Shaping a minibinder against the ribonuclease VapC

The binder covers a largely helical surface of bacterial ribonuclease VapC, where nonpolar and aromatic side chains lie among glutamates and aspartates. It is an 83-residue minibinder that meets this surface with its first and third helices. All structures and binding outcomes here come from computation on predicted interfaces, not from measurement.

Target sequence: MRRIFLDTSYLQALADERDDLHDRAVAVSESNGFYGGVTTEMVLTELLNALSNRGEYLWQVAIEIVEALRDDPNIEIIPQTTDQFENAIKFYQQRLDKGYSLTDCASMLVMKEQGLWEIMTYDRHFTQEGFNALLRDN

Starting binder: MPPNRVKVLLFILWQGVRSFIEQTRGRDSERIRRARAYFSRGLRVYEEAKGSDDDDDEDEAVAAMFAIMRAFRVERRAARARQ

Each mutant carries changes to the binder and is compared with the parent, the best design up to that point.

1. What happens with S19E+F66H, in the first and third helices? Predicted binding is greatly reduced. In the parent, S19 hydrogen-bonds to target D72 and N74, while F66 rests against target Y57, Q60, V61 and E64. The mutant cannot be placed reliably, so its contacts are unknown. A negative charge near D72 and a smaller, more polar ring at 66 are both plausible liabilities.

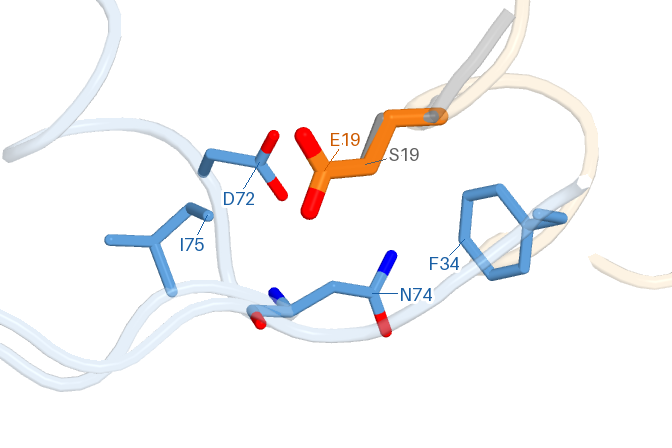
S19E overlaid on the parent's pose near target F34, D72 and N74, with the old side chain gray, the new one orange and target residues blue. Throughout, dashed lines are the polar contacts of just the one model drawn; some don't hold up in repeat predictions, and the text doesn't count them.

2. How does F11Y+R77D fare? It is predicted to destabilize the complex severely. First-helix F11 lies against target L14, V26, S29 and E30, and third-helix R77 forms salt bridges with target E67 and D71. No dependable pose emerges for the mutant. Aspartate would probably repel those acids, and the tyrosine hydroxyl cannot be judged separately.

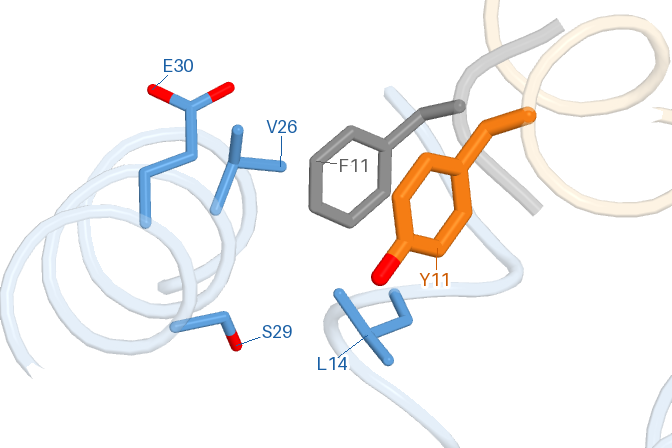
F11Y beside target L14, V26, S29 and E30.

3. What if an arginine in each contacting helix is replaced, as in R18Y+R73A? The mutant is expected to be a weaker binder. The pose shifts, and position 18 moves from target F34 to G33. A73 touches target P73, giving up the arginine's salt bridge to E64 and contact with E67 and D71. Binder V8 also leaves target A15 and E17, so the cost may be spread across the interface.

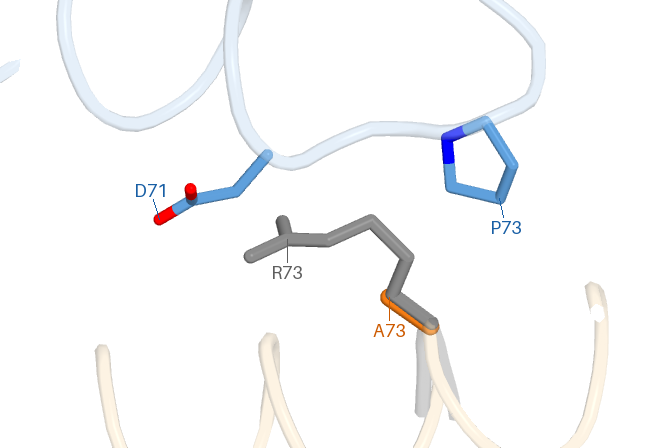
R73A near target D71 and P73, with the parent overlaid on the new pose.

4. What does Q23R+R77E do? The pair is computed to be highly unfavorable. On the first helix, R23 trades glutamine's contact with target P73 for contact with M1 and a hydrogen bond to N74. E77 finds no lasting partner, and the binder shifts. Losing the salt bridges to target E67 and D71 likely outweighs anything R23 offers.

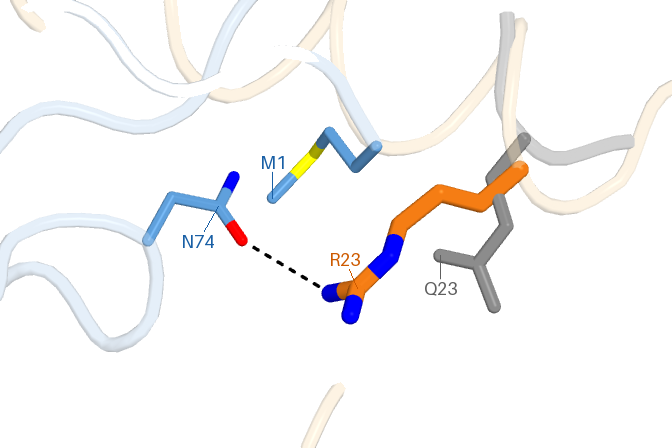
Q23R near target M1 and N74, with the parent overlaid on the new pose.

5. What follows from G16V+F20T, both in the first helix? Predicted binding is improved, and this mutant becomes the parent. Valine reaches target A68, where glycine has no steady contact, while position 20 has no stable partner before or after. Filling a small nonpolar gap is a reasonable explanation, though neither change is tested alone. The gain comes despite some losses, including binder R70's salt bridge to target E64.

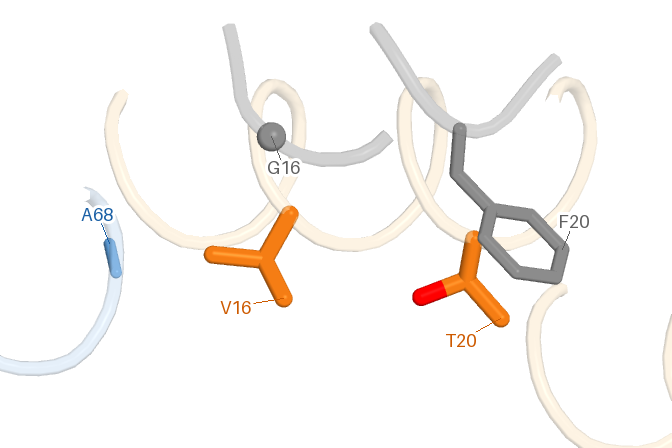
G16V+F20T with target A68.

6. How does the third helix take R70K+R73H? Predicted binding is reduced. Neither arginine nor lysine at binder position 70 holds a steady contact here. H73 still touches target E67 but lacks the salt bridge to E64, probably because histidine is shorter than arginine and mostly uncharged.

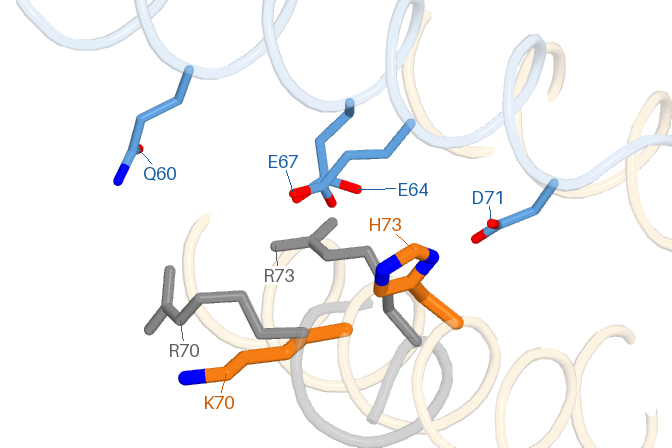
R70K+R73H beside target Q60, E64, E67 and D71.

7. What about N4R+R76L, near opposite ends of the binder's chain? It is predicted to stabilize the complex and is carried forward as the parent. Where N4 simply touches target E17, R4 adds a hydrogen bond to its backbone and a salt bridge to D23. L76 only grazes target D71, giving up a salt bridge, while binder R70 now bonds with target Q60 and E64. A long, positive side chain seems to suit the acids near position 4, but the credit belongs to the pair.

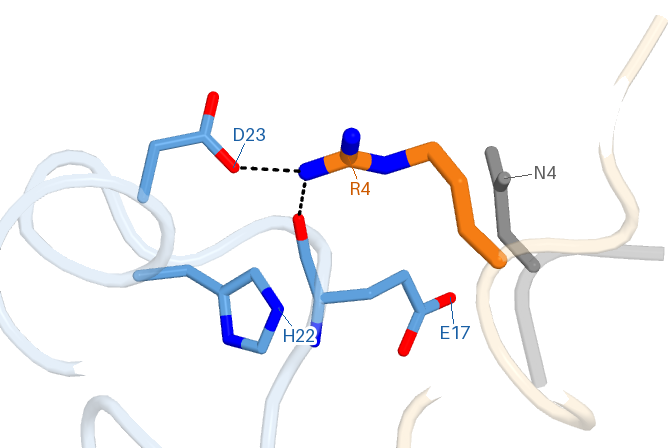
N4R beside target E17, H22 and D23.

8. What comes of R5E+E22I in the first helix? A much weaker binder is expected. E5 retains the backbone hydrogen bond and contact with target Y57, but puts a negative charge beside E17, which the arginine lies against. I22 keeps contact with target F34 and loses the hydrogen bond to N74. Repulsion and the missing bond may both contribute.

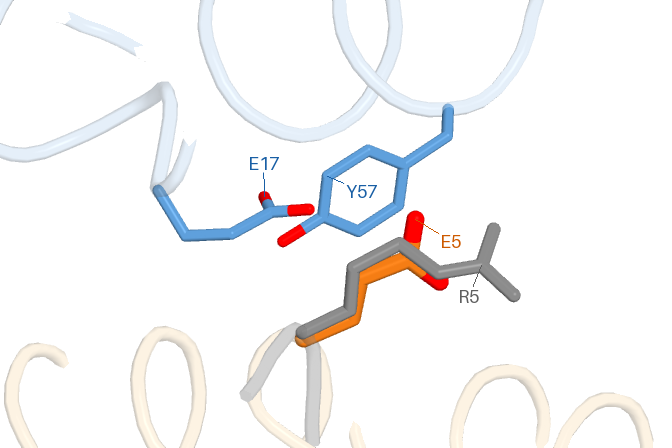
R5E with target E17, R18 and Y57.

9. Does R18M+R77D alter the picture? Predicted binding is sharply reduced. M18 does not maintain arginine's contact with target F34. D77 replaces salt bridges to target E67 and D71 with a like charge close to D71. Although the parent's R77 sits near the target's own positive R70, the surrounding acids appear to matter more.

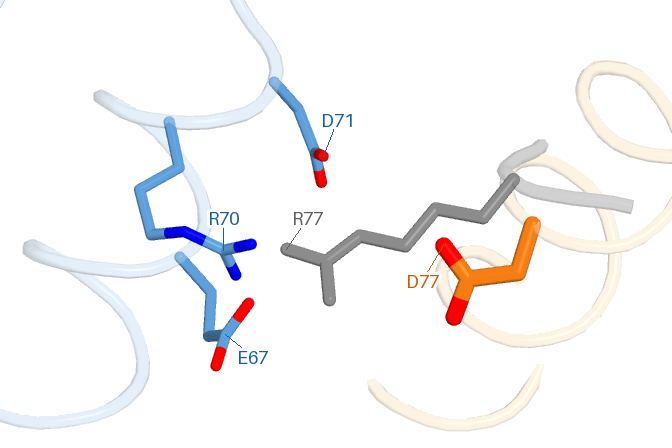
R77D beside target E67, R70 and D71.

10. What do the third-helix tyrosines of F66Y+R73Y bring? They are computed to be strongly unfavorable. Y66 leaves the target patch around Y57 and V61 and merely brushes E64. Y73 lies on target D71 and D72 instead of pairing with E64. The binder shifts, and its R4 loses its bonds to target E17 and D23, suggesting that a local mismatch can disturb distant contacts.

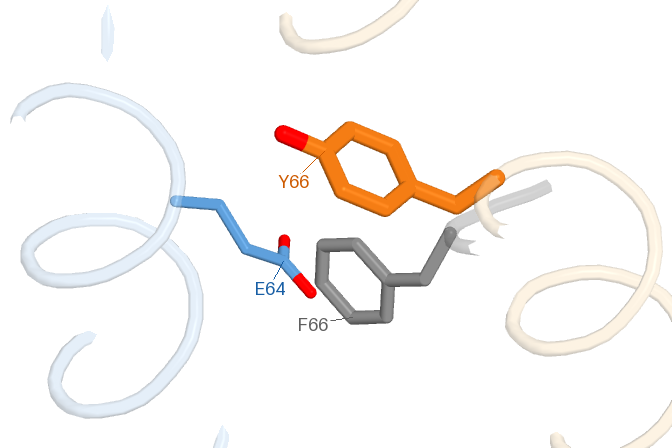
F66Y near target E64, with the parent overlaid on the new pose.

11. How does E22K+F66Q compare with the parent? It is predicted to destabilize the complex greatly. K22 stays against target F34 but no longer hydrogen-bonds to N74. Q66 offers a hydrogen bond to target Q60 in place of broad aromatic packing, probably a poor exchange on this partly nonpolar patch. Binder R70 also loses its bonds to target Q60 and E64.

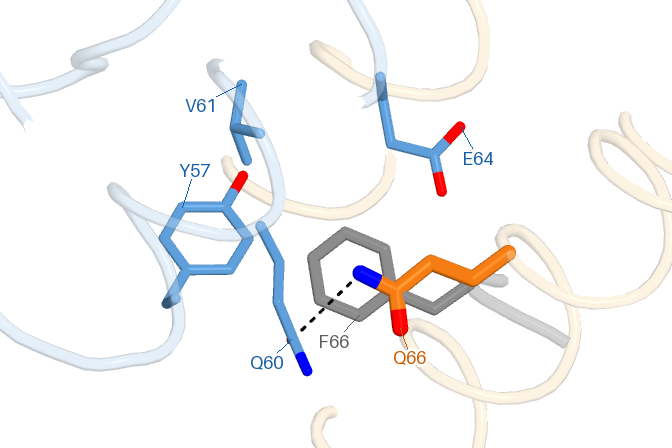
F66Q with target Y57, Q60, V61 and E64.

12. What is the effect of V16H+R80K? The mutant is expected to bind more weakly. H16 keeps valine's contact with target A68 and extends to D71 and D72, while K80, late in the third helix, drops arginine's hydrogen bond to the D71 backbone. Binder R5 and R70 also lose hydrogen bonds to target Y57 and Q60, respectively. Histidine's wider reach apparently does not compensate.

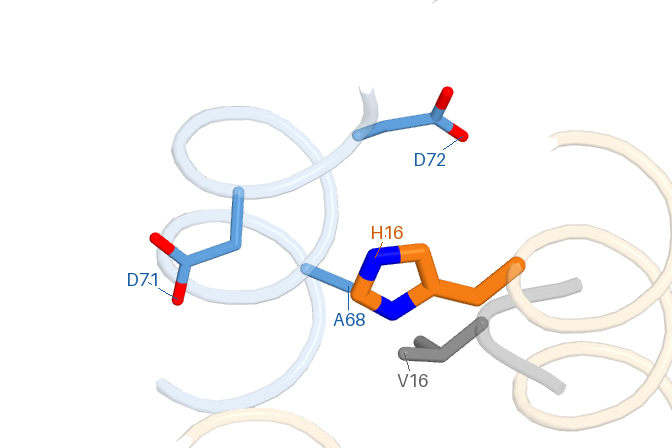
V16H beside target A68, D71 and D72.

13. Where does S19Q+R77K lead? Predicted binding is reduced by a wide margin. Q19 touches target D72 and P73 but lacks serine's hydrogen bond to D72. K77 remains positive, yet only skims target E67, without the salt bridges to E67 and D71. Arginine's reach and broad charged tip may matter here as well as its charge.

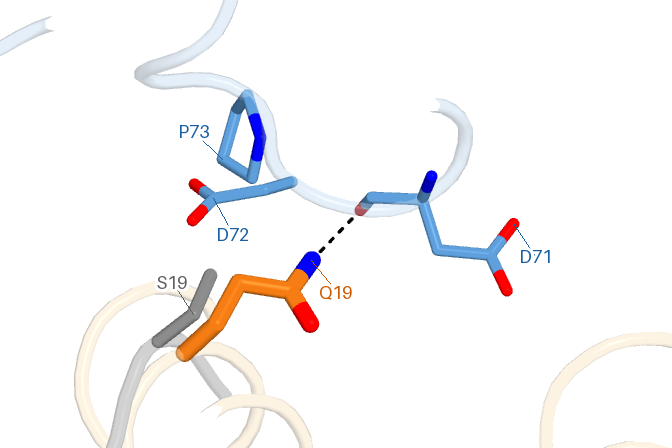
S19Q with target D71, D72 and P73.

14. What results from R4M+R73K? The combination is computed to be very unfavorable. M4 still lies against target E17 but cannot reproduce the hydrogen bond to its backbone or the salt bridge to D23. K73 keeps the salt bridge to target E64 and adds one to E67. The cost therefore seems likelier to arise at position 4, or from binder R70 losing target Q60 and E64.

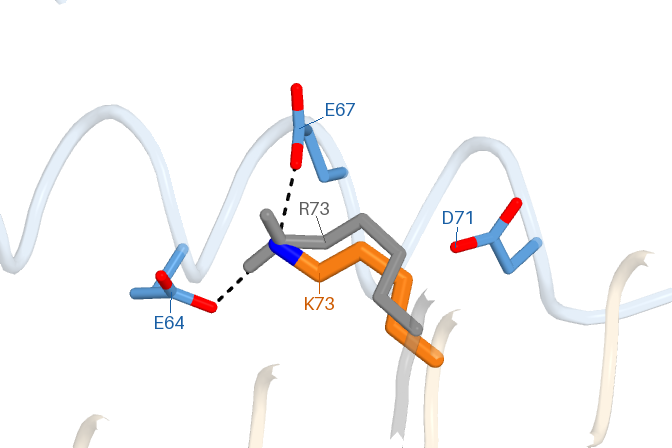
R73K beside target E64, E67 and D71.

15. How does the interface respond to R18V+F66W? This is expected to be a far weaker binder. The short V18 loses contact with target F34. W66 covers the same target residues as phenylalanine, but nearby binder R70 loses its bonds to target Q60 and E64. The larger ring may crowd that arginine, though the contacts do not settle which change costs more.

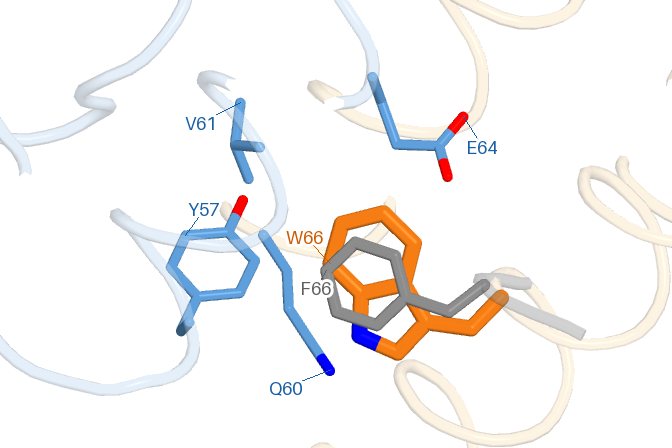
F66W with target Y57, Q60, V61 and E64.

16. What does R5Y+R77K yield? It is predicted to destabilize the complex markedly. Y5 preserves the interactions with target Y57 but not E17, and K77 makes only glancing contact with target D71 in place of salt bridges. Binder R4 also loses its bonds to target E17 and D23, so charge pairing appears to suffer at both ends of the interface.

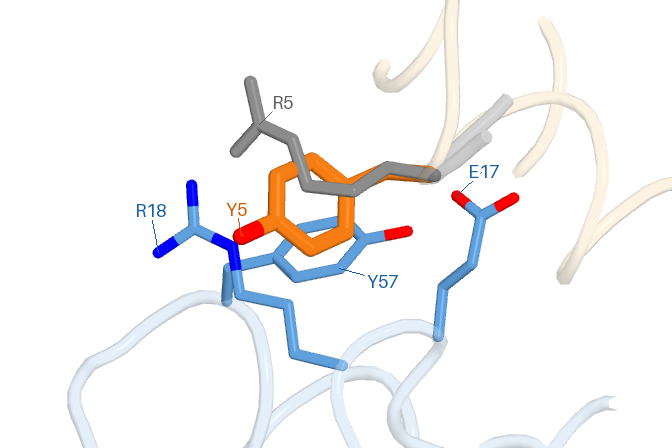
R5Y beside target E17, R18 and Y57.

The best design overall is mutant 7, which carries N4R+G16V+F20T+R76L relative to the start and is expected to be a stronger binder.

Final binder: MPPRRVKVLLFILWQVVRSTIEQTRGRDSERIRRARAYFSRGLRVYEEAKGSDDDDDEDEAVAAMFAIMRAFRVELRAARARQ

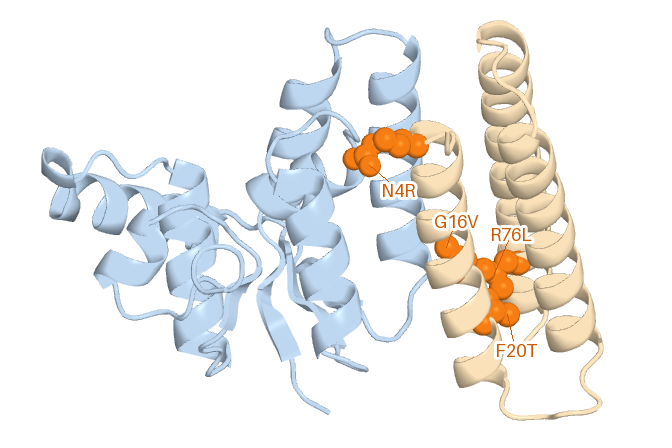
The final complex, with the target pale blue, the binder pale orange and side chains that differ from the start as orange spheres.

What does this target want from a binder? The predictions favor a nonpolar center, with binder F11 on target L14, I12 on I65, a compact V16 on A68, and F66 across Y57, Q60, V61 and E64. Around it they favor arginines facing acids: binder R4 and R5 toward target E17, with R4 also reaching D23, and binder R70, R73, R77 and R80 along target E64, E67 and D71. At the target's loops, they favor keeping binder R18 against F34, and the hydrogen bonds from binder S19 and E22 to D72 and N74.

The predictions argue against acids at binder positions 5, 19 and 77, against assuming lysine can stand in for R77, and against polar or bulkier replacements for F66. Binder R76, by contrast, can give way to leucine, at least alongside N4R. Because every mutant pairs two changes, these preferences for individual positions remain inferences.